# Side-chain swaps in a minibinder against an archaeal DUF433 protein

The target was a DUF433 domain-containing protein from Archaea.

Target sequence: MVELNEGLFIVKTKGIVGGVARIKGSRVRVSDIAVDYDYHGLSPEEIAEQYPTISASDVHAALSYYRENPGKIREEIKERENAFKER

Starting binder sequence: MSKEEKAKEIVDEGVRKVSEAIKKGYSGITVESMVNSYVDDIVDVLGKEPELLLEKLLRFAERLEKLGDIMVTGLPVKEGLLKRHEEVKKANQ

Computed backbone of the complex, before any changes:
Amino acid sequence: MVELNEGLFIVKTKGIVGGVARIKGSRVRVSDIAVDYDYHGLSPEEIAEQYPTISASDVHAALSYYRENPGKIREEIKERENAFKER
Amino acid sequence: MSKEEKAKEIVDEGVRKVSEAIKKGYSGITVESMVNSYVDDIVDVLGKEPELLLEKLLRFAERLEKLGDIMVTGLPVKEGLLKRHEEVKKANQ
Repeated sequence: MVELNEGLFIVKTKGIVGGVARIKGSRVRVSDIAVDYDYHGLSPEEIAEQYPTISASDVHAALSYYRENPGKIREEIKERENAFKER
Repeated sequence: MSKEEKAKEIVDEGVRKVSEAIKKGYSGITVESMVNSYVDDIVDVLGKEPELLLEKLLRFAERLEKLGDIMVTGLPVKEGLLKRHEEVKKANQ
């Protein structure tokens, strides 16, 4: 069991944005940050400016999670893109 | 500054930032995420004032609809924000 001594920045909560990985205290998902970083080419500081509820430090935590879970996050992005198009 | 005034500022800034994102050609995923973040901020301010929260979320939705076909939680923006309001209201019980 891994214990975090500082506040965990990335959490999953049933019933919040489908239980996917998100920044603690907001509904901004790790997949949101991944899209901004990889698809829009935004710096962590630019990404933080898009979202009033998160900091650049939160963005860096999300990017670390993305790097450790790239398949899961990319699959989530594809699912969201498909849902958006079928609207 | 009053909670109502603060929420109005959040709505105004959210509309500006979403408008900029749409003009830059950012994806609907990004626009949805930005709206969610601004809604979180409004709820942080007005979460215990359900009537004022509803008013501000409806105003936000109305202004966002003028910018384009925006989705929130897989729903058209007004429906999504109304759903969020109901969730907040139930959480206060």

All structures and outcomes were computed rather than measured, with each swap's effect inferred from a model's assessment of the predicted interface.

## E32D

Swapping E32 for aspartate in the binder's second helix made the design more likely to bind, by the model. The glutamate had formed salt bridges with target R29 and R80, and the aspartate kept them with a side chain one methylene shorter. Binder I29 lost its contact with target E81. The contacts alone did not explain the gain, although a shorter acid may give up less freedom when held between arginines. This variant became the template, the design on which further swaps were made.

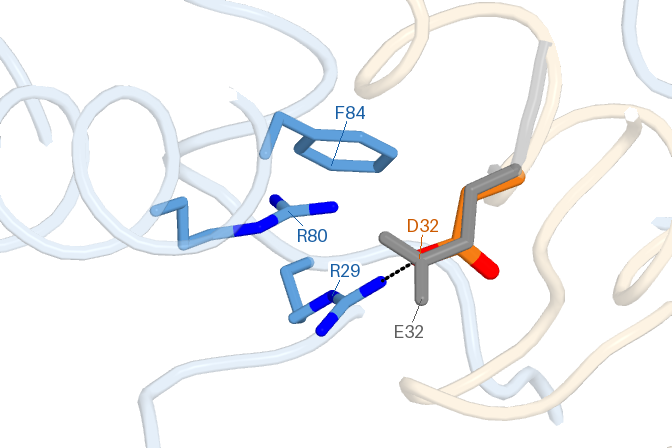
Binder swap E32D, with the old side chain in gray, the new one in orange, and target R29, R80 and F84 in blue. These views use one predicted model apiece and draw its polar contacts as dashes; a bond that most other predictions lack is treated as absent in the text.

## T73E

The model also judged binding more likely with T73E, in a binder loop. Threonine had made no lasting contact, whereas glutamate lay against target V17 and formed a salt bridge with target R27. Among other shifts, binder N36 came to rest on R27 as binder D40 stopped packing there. A longer, negatively charged side chain probably let the loop reach an arginine that threonine could not use. E73 was carried forward.

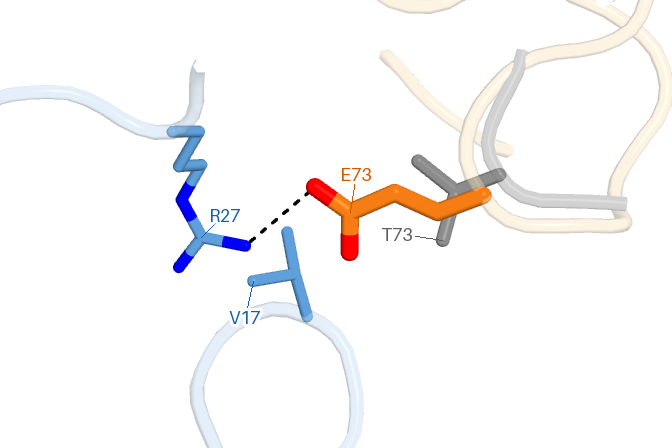
Binder swap T73E beside target V17 and R27.

## N36K

With N36K in helix 2, predicted binding became far less likely. Asparagine had rested against target R27, but the lysine variant could not be placed reliably on the target, so its contacts were unknown. A long, positive side chain next to that arginine could plausibly have caused both repulsion and crowding. The template kept N36.

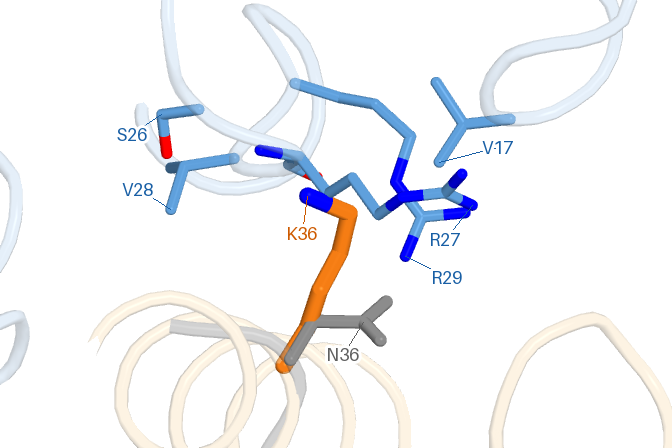
Binder swap N36K laid onto the earlier design's pose, with target V17, S26, R27, V28 and R29.

## G28I

G28I, at the start of helix 2, left the modelled likelihood of binding about the same. Glycine had only grazed target F84. Isoleucine packed against the ring, but binder I29 lost its own contact with it. One hydrophobic contact seemed to have replaced another for no net benefit, and the swap was not kept.

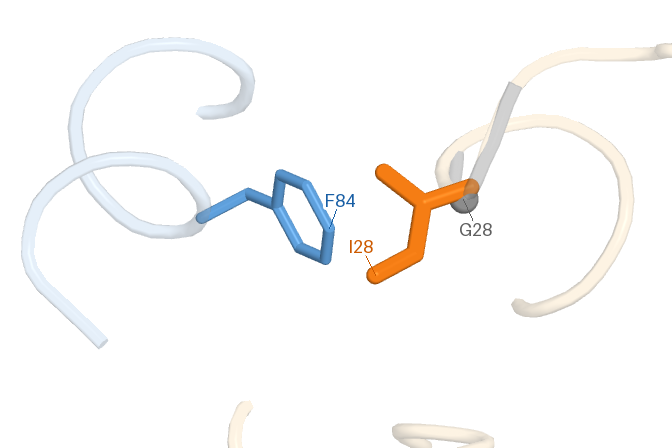
Binder swap G28I next to target F84.

## S37I

The S37I variant, changed further along helix 2, was far less likely to bind in the model. Serine had fitted against target Y51 and P52 while hydrogen bonding to the backbone and side chain of target T53. With isoleucine, no dependable arrangement of the complex emerged. Its branched hydrocarbon cannot make those hydrogen bonds and was probably too bulky for the site. S37 stayed.

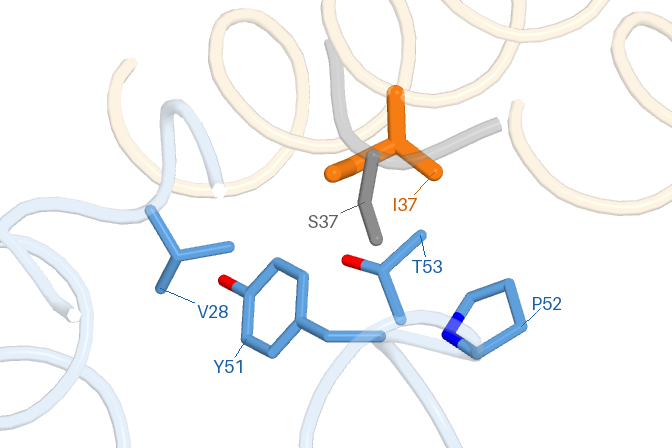
Binder swap S37I among target V28, Y51, P52 and T53.

## I29L

Replacing I29 with leucine, early in helix 2, made binding less likely according to the model. Isoleucine had touched target V35, R80 and F84, whereas leucine kept R80 and F84 but missed V35. These isomers branch at different carbons, so the result suggested that shape mattered here as well as hydrophobicity. The template retained I29.

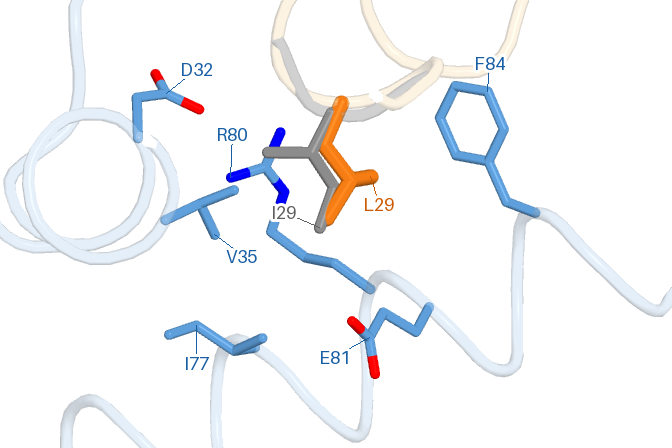
Binder swap I29L with target D32, V35, I77, R80, E81 and F84.

## M34Q

The model found M34Q, in helix 2, about as likely to bind as the template. Like methionine, glutamine lay against target Q50 and Y51, and its amide added a hydrogen bond to Q50. Binder K17 also gained a hydrogen bond to the backbone of target E49. Polar groups must shed water to pair with each other, a cost that may have cancelled the benefit. The swap was set aside.

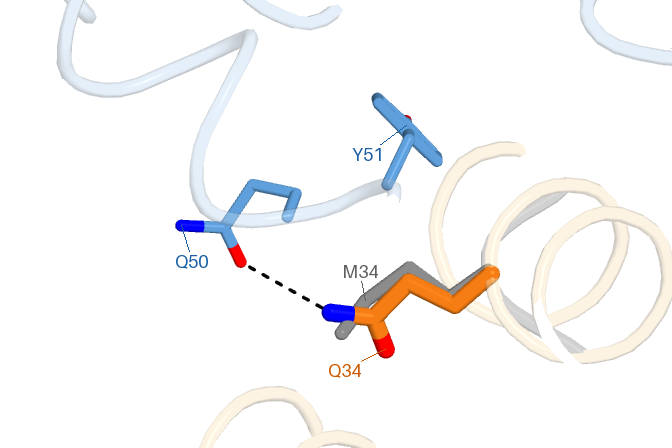
Binder swap M34Q beside target Q50 and Y51.

## G28D

G28D raised the predicted likelihood of binding. Aspartate settled against target F84, which glycine had scarcely reached, and binder D32 also gained contact with that ring. Binder D69 lost its salt bridge to target R87.

Since isoleucine had also reached F84 without helping, that contact alone was an unlikely explanation. A negative charge may have suited the start of the helix, where acids are often stabilizing, or the nearby target arginines. D28 entered the template.

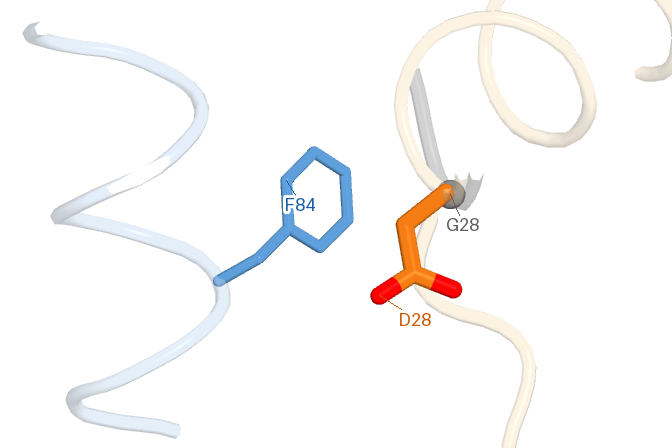
Binder swap G28D next to target F84.

## S33G

Removing a helix 2 side chain with S33G made the design more likely to bind, by the model. Serine had packed against target D32 and Y51 and hydrogen bonded to Y51, while glycine only brushed these residues and target V28. Binder D40 shifted its packing from target T53 to S26, and the salt bridge from binder D69 to target R87 returned.

Glycine usually destabilizes a helix, and here it also cost a hydrogen bond. One interpretation was that space was tight and the helix sat better without the side chain. G33 was carried forward.

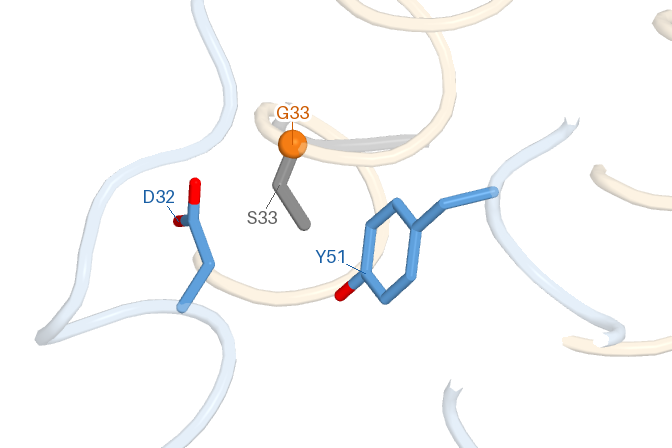
Binder swap S33G facing target D32 and Y51.

## E73Y

Binding was predicted to be less likely after the loop swap E73Y. Glutamate's contact with target V17 and salt bridge with target R27 gave way to a glancing touch between tyrosine and R27. Binder D40 left target S26 to form its own salt bridge with R27, and binder D69 parted from target R87. Glutamate had now outperformed both threonine and tyrosine, which pointed to a need for charge more than bulk. E73 remained.

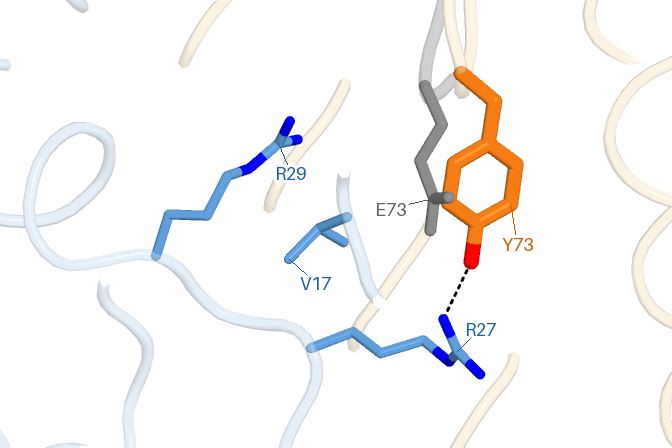
Binder swap E73Y near target V17, R27 and R29.

## S37P

S37P left the design far less likely to bind, in the model's estimate. Proline touched target V28 and P52 but lost serine's contact with target Y51 and its hydrogen bonds to target T53. Contacts also shifted earlier in the helix, where binder T30 lost its hydrogen bond to target D36 and binder I29 exchanged target I77 for E81.

Proline may have distorted the helix. Like isoleucine, it also lacks a hydroxyl, so both results were consistent with a need for the bonds to T53. The template kept serine.

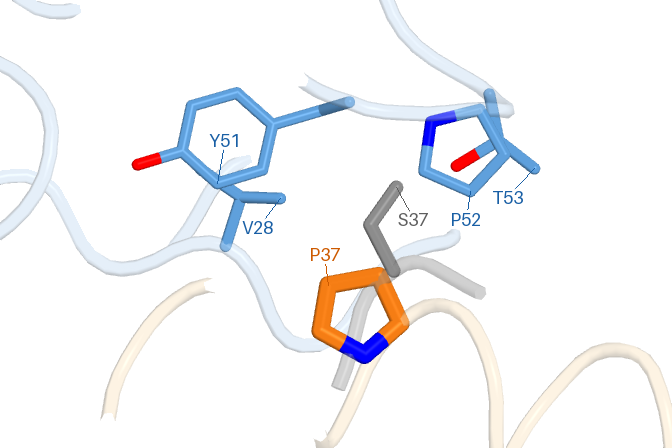
Binder swap S37P among target V28, Y51, P52 and T53.

## N36H

The computed chance of binding fell with N36H. Histidine rested against target R27 just as asparagine had, while binder D40 gained contact with target T53 and binder D69 lost its salt bridge to target R87. These changes offered no clear cause. Taken with the lysine result, they suggested limited room for a larger side chain, and N36 was retained.

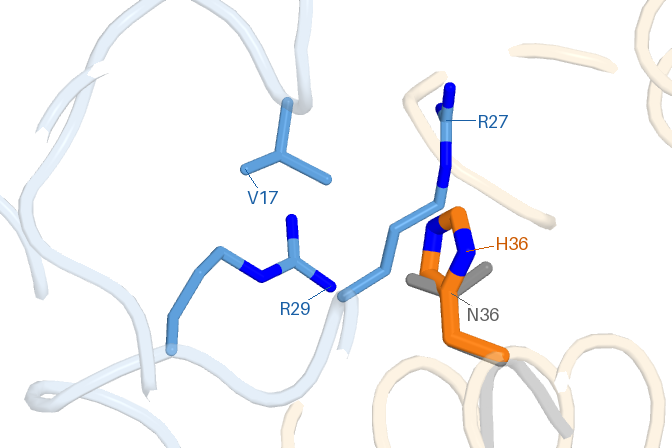
Binder swap N36H near target V17, R27 and R29.

## Y26Q

Y26Q, in the loop before helix 2, made binding far less likely by the model. Tyrosine had lain against target H40 and L42, and with glutamine the binder's position became uncertain. A broad, rigid ring probably covered this patch in a way that a flexible amide could not. Y26 stayed in the template.

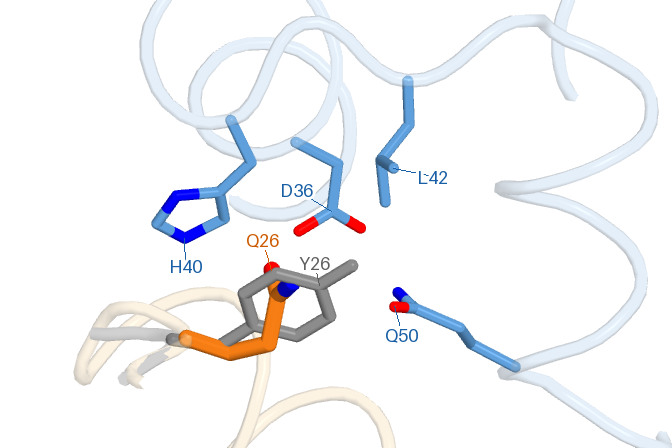
Binder swap Y26Q laid onto the earlier design's pose, with target D36, H40, L42 and Q50.

## H85F

In helix 4, H85F made little difference to the predicted likelihood of binding. Neither histidine nor phenylalanine held a persistent contact with the target. The salt bridge from binder D69 to target R87 disappeared again without evident cost, suggesting that this intermittent pairing contributed little. The swap was not adopted.

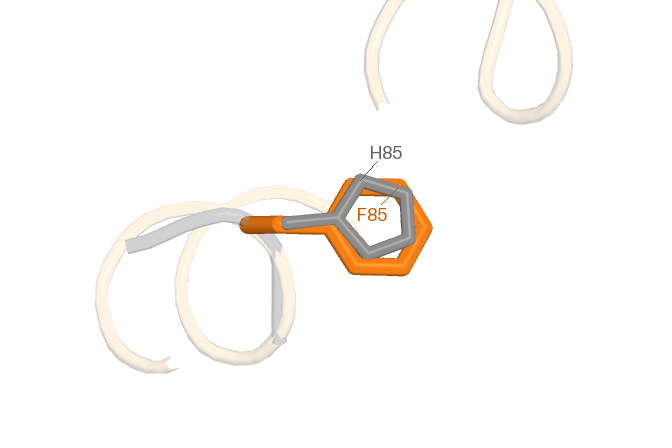
Binder swap H85F, with no target residue close enough to be drawn.

## D28E

The D28E variant was about as likely to bind as the template, according to the model. In this template, D28 both touched target F84 and formed a salt bridge with target R87. Glutamate kept only the F84 contact. The particular salt bridge thus seemed dispensable, consistent with a more general benefit from negative charge here. D28 was left in place.

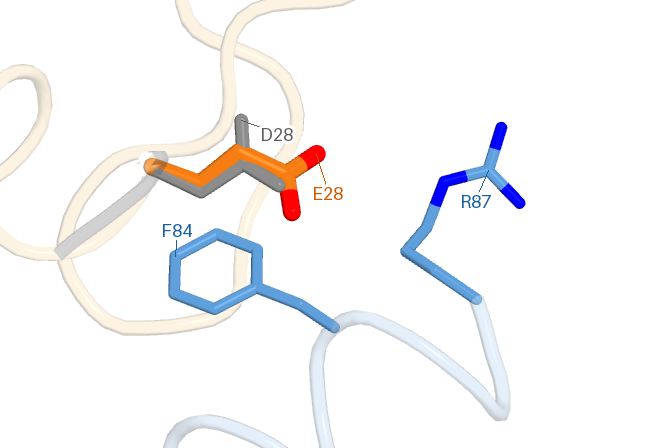
Binder swap D28E beside target F84 and R87.

## G33M

The model rated G33M far less likely to bind. Glycine had sat just within reach of target V28, D32 and Y51, whereas the methionine variant had no reliable placement. Glycine had ranked above serine and now ranked far above methionine, supporting the inference that the helix passed too close to the target to fit a large side chain. G33 was kept.

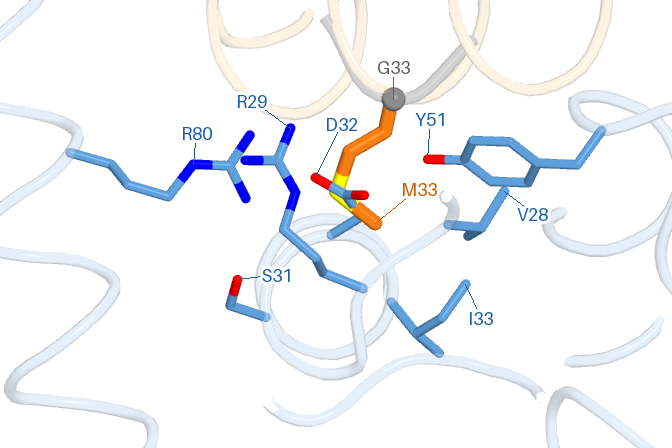
Binder swap G33M laid onto the earlier design's pose, with target V28, R29, S31, D32, I33, Y51 and R80.

## G28D, E32D, S33G and T73E together

The best design overall carried G28D, E32D, S33G and T73E. By the model, it was far more likely to bind than the starting design, and its interface was predicted with confidence.

Final binder sequence: MSKEEKAKEIVDEGVRKVSEAIKKGYSDITVDGMVNSYVDDIVDVLGKEPELLLEKLLRFAERLEKLGDIMVEGLPVKEGLLKRHEEVKKANQ

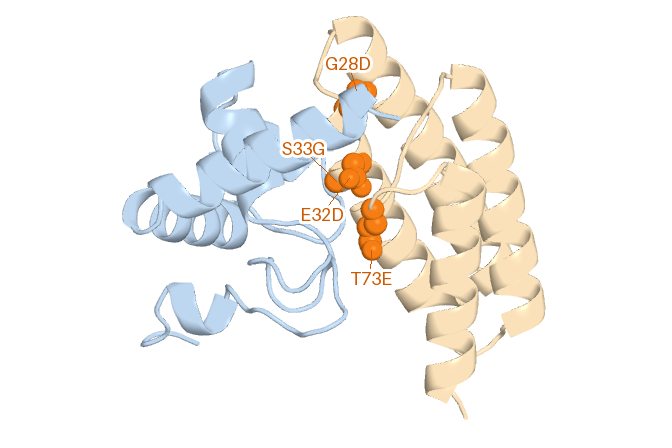
The whole final complex, with the target in pale blue, the binder in pale orange, and the side chains that differ from the start as orange spheres.

## What the target asked of a binder

Helix 2 and the loop before it carried most of the modelled interface. The predictions favored an aromatic ring at binder position 26 against target H40 and L42, isoleucine at 29 against target V35, I77, R80 and F84, and a small hydroxyl side chain at 37 to hydrogen bond with target T53. They also favored glycine at 33 and a compact asparagine at 36. Binder T30 hydrogen bonded to target D36 and H40, although its importance was not tested.

Around this core, the predictions favored acids near the target's arginines: aspartate at binder position 32 for target R29 and R80, glutamate at 73 for target R27, and either acid at 28. Glutamine at binder position 34 and phenylalanine at 85 were tolerated without benefit. The changes to avoid, by the model, were above all bulk at 33, lysine at 36, isoleucine or proline at 37, and loss of the ring at 26, followed by leucine at 29, histidine at 36 and loss of the charge at 73.